Student: How does a nanobody grip a site that combines a strand's polar backbone, greasy side chains and a few charges? The target is the trans-feruloyl-CoA synthase FCS1 from Pseudomonadota.

Target sequence: MVTGGIELIFGLHRDSLGTAVLLGMGGVTAELFKDTTTKLLPASAPLSHEEALTMLQSRKTWPLLDGYRGQPRADVDATVSALAALSRMAAQLGERLIEAEINPVFVLRAGESVLAADGVAVIGPL

Starting nanobody: DVQLVESGGGLVQPGGSLRLSCAASGFTDDDYVLGWFRQAPGKEREFIGAIVVPINLRFYAVSEWGRFTISRDNSKNTLYLQMNSLRPEDTAVYYCAASFGPYAVDAEEYDYWGQGTLVTVSS

This is the structural model for those sequences.
Amino acid sequence: MVTGGIELIFGLHRDSLGTAVLLGMGGVTAELFKDTTTKLLPASAPLSHEEALTMLQSRKTWPLLDGYRGQPRADVDATVSALAALSRMAAQLGERLIEAEINPVFVLRAGESVLAADGVAVIGPL
Amino acid sequence: DVQLVESGGGLVQPGGSLRLSCAASGFTDDDYVLGWFRQAPGKEREFIGAIVVPINLRFYAVSEWGRFTISRDNSKNTLYLQMNSLRPEDTAVYYCAASFGPYAVDAEEYDYWGQGTLVTVSS
């Protein structure tokens, strides 16, 4: 297991407006930059690949994933795919999903994928 | 074929704790869901929680959130249910179950079931 990857937080939260997908920076960076965003899923539809990529690219810390200061580029494709898959889970579970969080998601180098260290979802009654 | 064997049930006092185990074997696929359900007398099976293998995403019913914890030992493919702050209403037969459908949270989505282990919470 590579322990030096970039840490992100993926989240899902259901409220009166619907289901929202949260994307944030994890670890020490999260404390310093407060770099998070939330996107409400219209009609509970999952994110497209392009929508998930846009969420990721809009992060203040996006350059860390994109090879900042000569660092190897992170596995952006795997990260986008994982975020989109999380949104598909939300669409499938619908009203039963109350919240979910995956913290941290370790983003490895390009081609090396992502690792989810801890993931929890809370399911309500229908 | 898939086999699921529960153990660890017994008599426990209200407020007590108990850990259930489920030895799981016979999986030919790498992706599946292992879940815990319970059934009190005269009631339908109730979802407690599940874990998605191999990514270890855990699902919990909100009613039990905070009291029950699910974990898995990958090397032994053993599913655990740690139950804390037990109440008389938790008295039931507890079942381990498996599904090849993603994100299975309803009993109808589970294809394989253990024989169950009885938990009795009584003073």

Tutor: It has to cover the nonpolar surface while finding partners for any polar groups it takes out of water. All structures and binding effects here come from a model and its scoring of the interface, not from measurement. Numbering is sequential along each chain, with no antibody scheme. Each design builds on the best so far, the incumbent.

Student: What comes of Phe59Asn with Tyr103Thr? Phe59, in CDR2, lies against the target's Met89, Leu93, Ala121 and Ile123, and Tyr103, in CDR3, also touches Met89.

Tutor: The design is predicted to bind worse, and the model cannot place it reliably. Trading two aromatic rings for small polar groups probably costs hydrophobic burial, though their effects can't be separated.

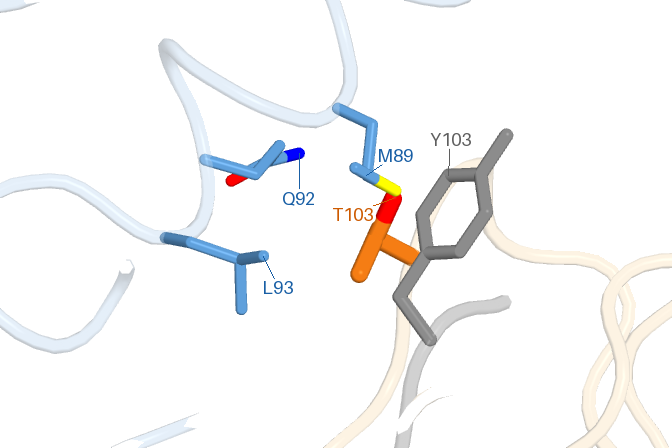
Tyr103Thr beside target Met89, Gln92 and Leu93, with the old side chain gray, the new one orange and target residues blue. These views use one predicted model apiece and draw its polar contacts as dashes; the description keeps to bonds found in a majority of the models.

Student: And Arg58Ser with Tyr103Met, which again replaces the ring on target Met89? Arg58, in CDR2, forms a salt bridge with target Asp118 and backbone hydrogen bonds with Gly119 and Ala121.

Tutor: Predicted affinity decreases. No dependable complex emerges, so the cause could be the lost charge, the lost ring or both.

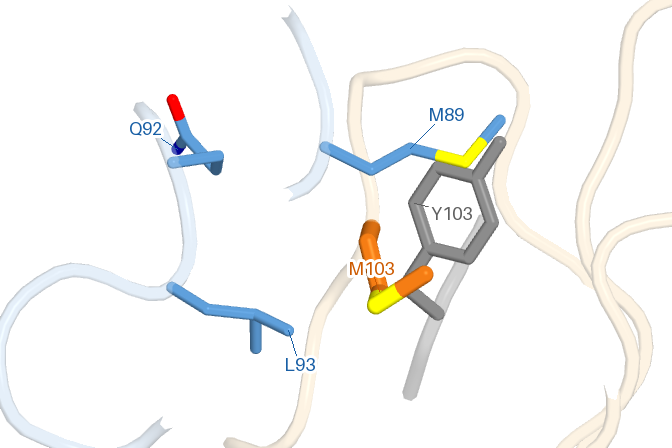
Tyr103Met near target Met89, Gln92 and Leu93.

Student: What about Tyr103Leu with Val105Ile? Tyr103 meets target Met89, while Val105, also in CDR3, rests on target Leu93 and Ile123.

Tutor: This is a poorer predicted binder, with uncertain geometry. Both replacements are hydrophobic, which suggests that greasiness alone is not enough in this loop.

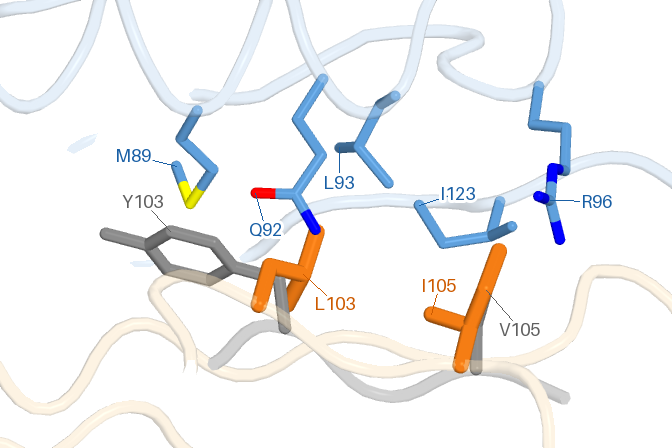
Tyr103Leu and Val105Ile with target Met89, Gln92, Leu93, Arg96 and Ile123.

Student: Suppose Arg58Gly comes alone, removing the side chain that pairs with target Asp118.

Tutor: That mutation is predicted to be deleterious, and its contacts can't be trusted. Glycine can still make backbone hydrogen bonds, but its flexibility may make an extended strand harder to hold.

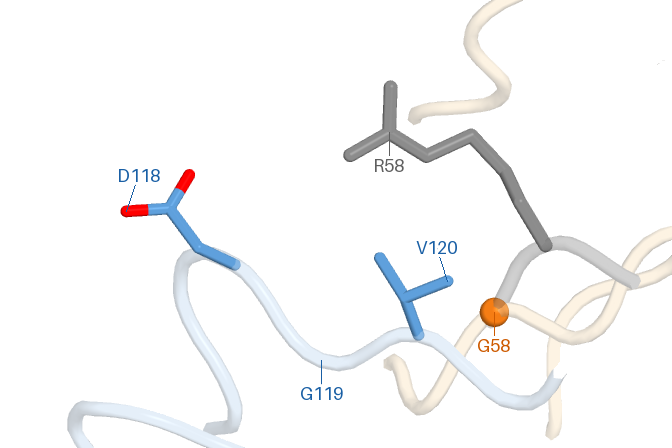
Arg58Gly opposite target Asp118, Gly119 and Val120.

Student: How does Leu57Val with Tyr103Arg fare? Leu57, in CDR2, contacts the target's Gly119 and Val120 and shares Met89 with binder Tyr103.

Tutor: It is inferior by the score, so the starting nanobody remains the incumbent. Without a clear binding mode, I can only infer that valine is too short or that arginine's charge suits the target methionine poorly.

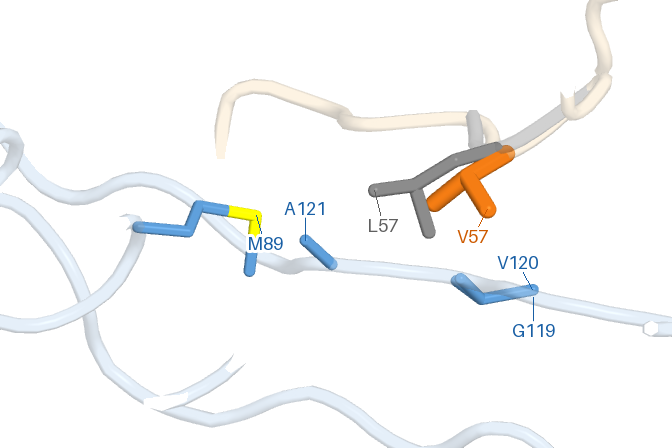
Leu57Val laid onto the earlier design's pose, with target Met89, Gly119, Val120 and Ala121.

Student: Take Val33Thr with Arg58Lys. Val33, in CDR1, has no lasting contact with the target, whereas Arg58 has its salt bridge and backbone bonds.

Tutor: The pair is predicted to bind better and becomes the incumbent. Lys58 keeps the backbone bonds to target Gly119 and Ala121 without bridging to Asp118, so that salt bridge appears dispensable. Thr33 makes no persistent contact, and binder Leu57 slips off target Met89. The contacts don't explain the gain, and neither mutation can claim it alone.

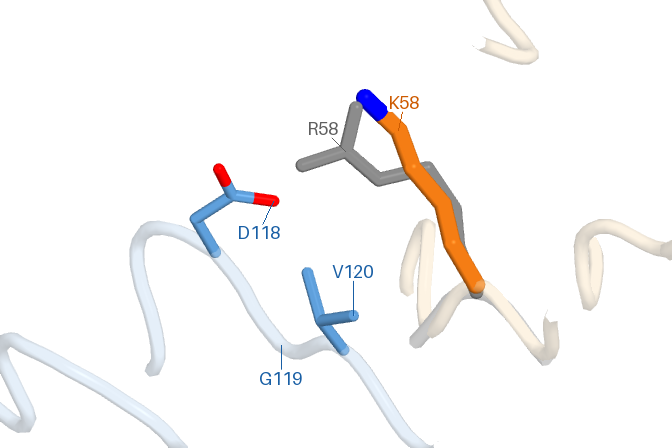
Arg58Lys alongside target Asp118, Gly119 and Val120.

Student: What does Val105Ile do by itself? In this incumbent, Val105 touches only target Ile123.

Tutor: It is predicted to be neutral, so valine stays. Ile105 reaches target Arg96 as well as Ile123, and binder Phe59 picks up target Leu93. There seems to be room for the extra carbon, which points to Tyr103Leu as the likelier problem in the earlier pair, although the background differs.

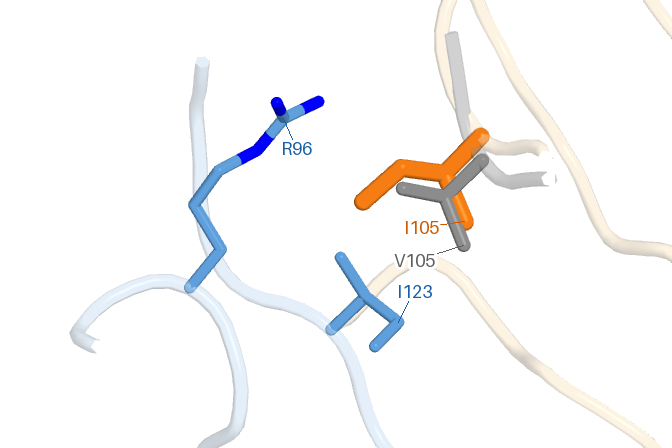
Val105Ile with target Arg96 and Ile123.

Student: And Lys58Thr with Val105Glu? Lys58 pairs with the backbone of target Gly119 and Ala121, and Val105 covers target Ile123.

Tutor: Predicted affinity decreases sharply, and the model finds no convincing arrangement. A carboxylate beside isoleucine may be costly to strip of water, and threonine may contribute too.

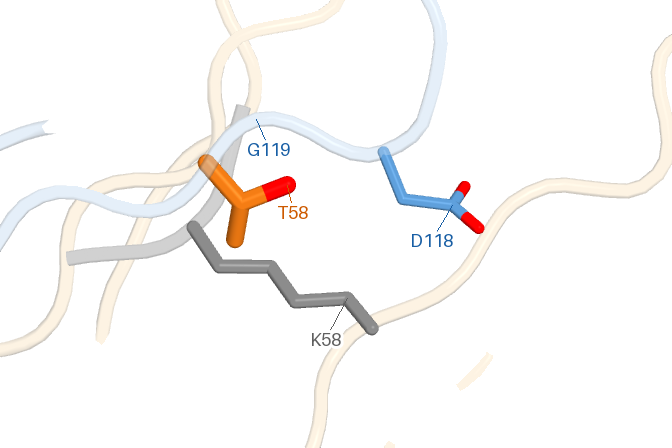
Lys58Thr near target Asp118 and Gly119.

Student: What if Lys58Arg restores arginine at that backbone pairing, while Tyr103Gly takes the ring off target Met89?

Tutor: That makes a much poorer predicted binder, with no settled position on the target. Arginine is compatible with the starting interface, so suspicion falls mainly on glycine, which removes packing and may loosen CDR3.

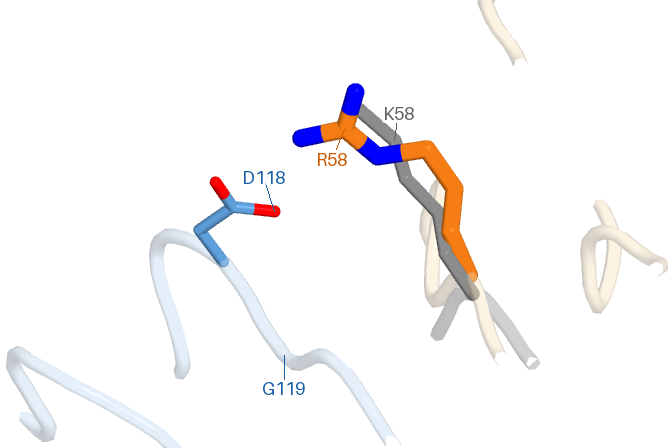
Lys58Arg laid onto the earlier design's pose, with target Asp118 and Gly119.

Student: Consider Tyr103Glu with Val105Tyr, changing the residues on target Met89 and Ile123, respectively.

Tutor: The design is predicted to bind far worse. Its placement is unreliable, but glutamate plausibly mismatches the nonpolar surface, and tyrosine may be too bulky for valine's place.

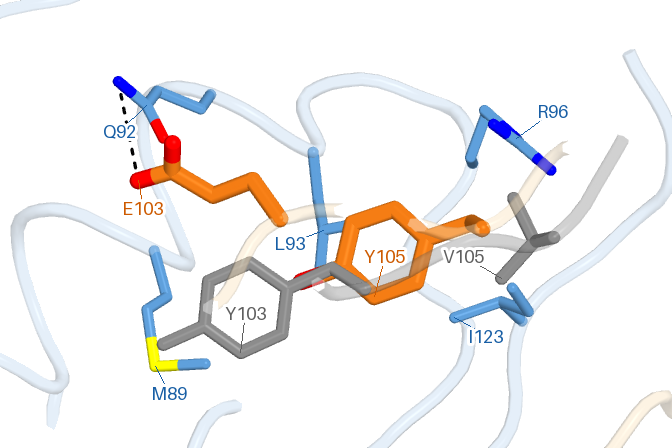
Val105Tyr and Tyr103Glu among target Met89, Gln92, Leu93, Arg96 and Ile123.

Student: What about Leu57Met alone? The incumbent's Leu57 touches target Gly119 and Val120.

Tutor: Predicted affinity increases greatly, and Met57 is carried forward. It keeps those contacts and adds target Met89 and Ala121. Binder Asn56 now meets target Asp118, and binder Phe59 meets target Leu93. Methionine is longer than leucine and unbranched, which probably lets it thread between the target's strand and helix.

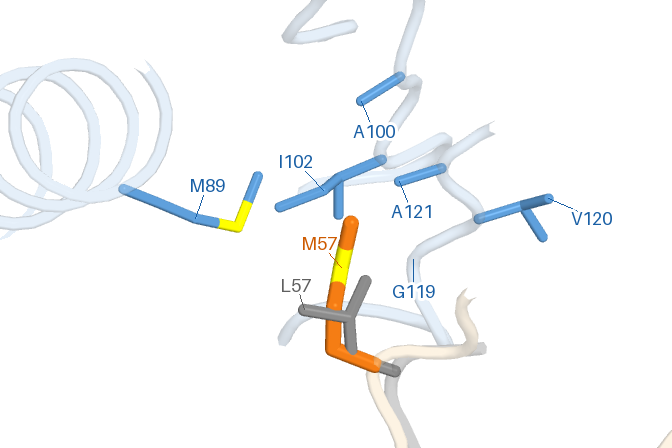
Leu57Met with target Met89, Ala100, Ile102, Gly119, Val120 and Ala121.

Student: Then how does Met57Asp with Tyr103Phe compare? Met57 spans that strand and helix, and Tyr103 leans on target Met89.

Tutor: It is far inferior by the score. Asp57 hydrogen-bonds to the backbone of target Asp118 and Gly119 but gives up Met89, Val120 and Ala121. Binder Val62 gains contacts, while binder Asn56, Phe59 and Pro102 lose some. Phe103 still touches target Met89, so lost nonpolar packing at position 57 is the likelier cause, though the missing hydroxyl could matter.

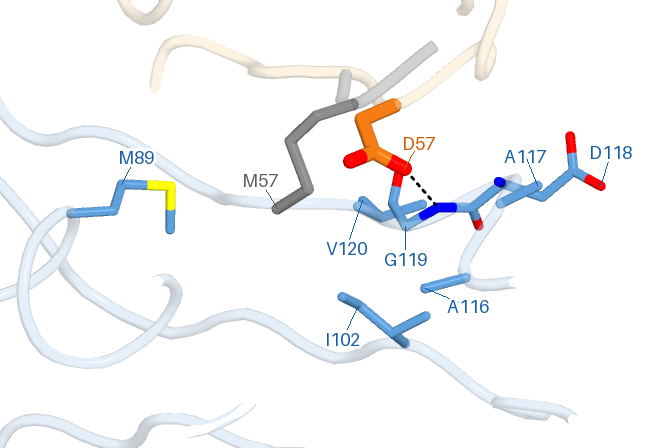
Met57Asp with target Met89, Ile102, Asp118, Gly119 and Val120.

Student: What happens with Val52Ser in CDR2 and Glu109Gln in CDR3? Neither original residue consistently touches the target.

Tutor: Together they are predicted to be beneficial, and both join the incumbent. Neither new residue holds a target contact. Binder Asn56 trades its contact with target Asp118 for a backbone hydrogen bond to Gly119, while binder Phe59 and Pro102 let go of target Leu93 and Gln92, respectively. An indirect change in loop shape may extend the strand pairing, but neither mutation is isolated.

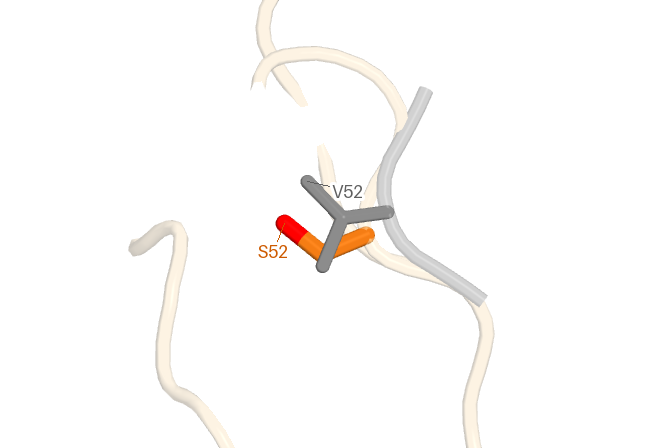
Val52Ser, with no target residue close enough to be drawn.

Student: And Ser52Trp with Met57Leu? Ser52 has no regular target partner, while Met57 now touches target Ile102 as well as Met89, Gly119, Val120 and Ala121.

Tutor: The combination is predicted to be strongly deleterious. Leu57 misses target Ile102 and Ala121, and binder Asn56 loses its backbone bond. That fits leucine's shorter reach, though Trp52, which finds no stable partner on the target, may also distort CDR2.

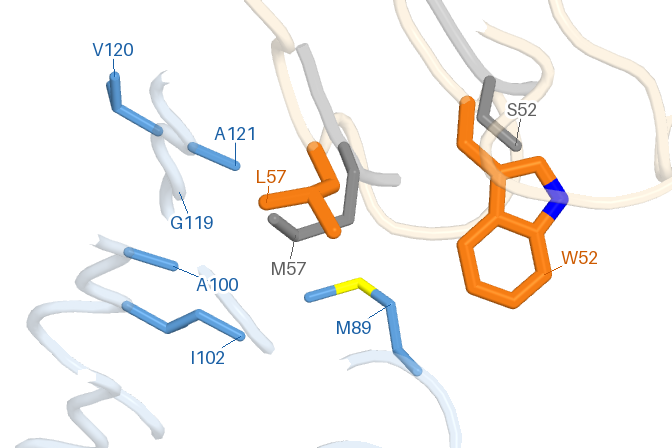
Met57Leu and Ser52Trp with target Met89, Ile102, Gly119, Val120 and Ala121.

Student: What of Met57Phe with Lys58Ala? Met57 has those same contacts, and Lys58 bonds to the backbone of target Gly119 and Ala121.

Tutor: This design is predicted to bind worse, so the incumbent stands. Phe57 keeps methionine's contacts and adds target Leu86, and Ala58 keeps the backbone bonds. Binder Phe59 and Pro102 regain their contacts, but binder Asn56 returns to target Asp118 and loses its bond to Gly119. The ring may disturb the strand pairing, or alanine may support it less well. Touching more residues does not guarantee a better fit.

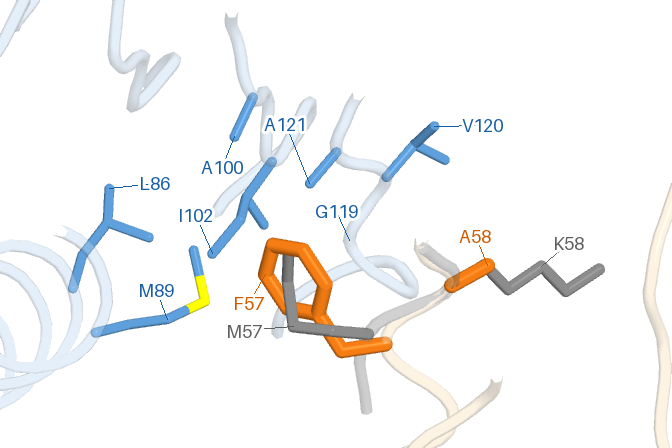
Met57Phe and Lys58Ala with target Leu86, Met89, Ile102, Gly119, Val120 and Ala121.

Student: Which design is best overall?

Tutor: The one carrying Val33Thr, Val52Ser, Leu57Met, Arg58Lys and Glu109Gln. It is predicted to bind far better than the start, and its interface is modelled with confidence.

Final sequence: DVQLVESGGGLVQPGGSLRLSCAASGFTDDDYTLGWFRQAPGKEREFIGAISVPINMKFYAVSEWGRFTISRDNSKNTLYLQMNSLRPEDTAVYYCAASFGPYAVDAEQYDYWGQGTLVTVSS

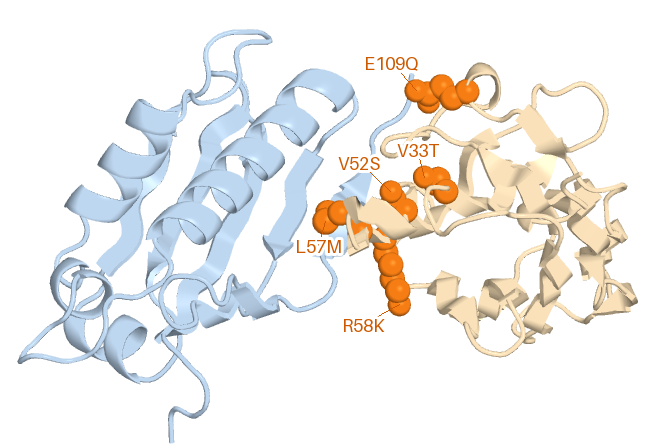
The whole final complex, with the target pale blue, the binder pale orange and side chains that differ from the start as orange spheres.

Student: So what does this target want from a binder?

Tutor: The predictions favor backbone pairing surrounded by nonpolar packing. Binder Asn56, Lys58, Tyr60 and Val62 hydrogen-bond along the target strand at Gly119, Ala121 and Ile123, while binder Phe47, Phe59, Tyr60, Val62 and Trp65 cover its side chains.

The clearest preference is for a long, flexible, nonpolar methionine at binder position 57, reaching target Met89 and Ile102. Lysine serves at 58 without a salt bridge. Against the target helix, the predictions favor keeping binder Phe59 and Tyr103 on target Met89, although neither is ever mutated alone. Valine or isoleucine suits position 105, beside binder Asp106 and its salt bridge to target Arg96. Binder Thr33, Ser52 and Gln109 belong to favorable pairs, with their individual roles unresolved.

The predictions disfavor glycine at 58 and, on the weaker evidence of paired mutations, other small residues there, acidic groups at 57, 103 or 105, and bulky rings at 52, 57 or 105.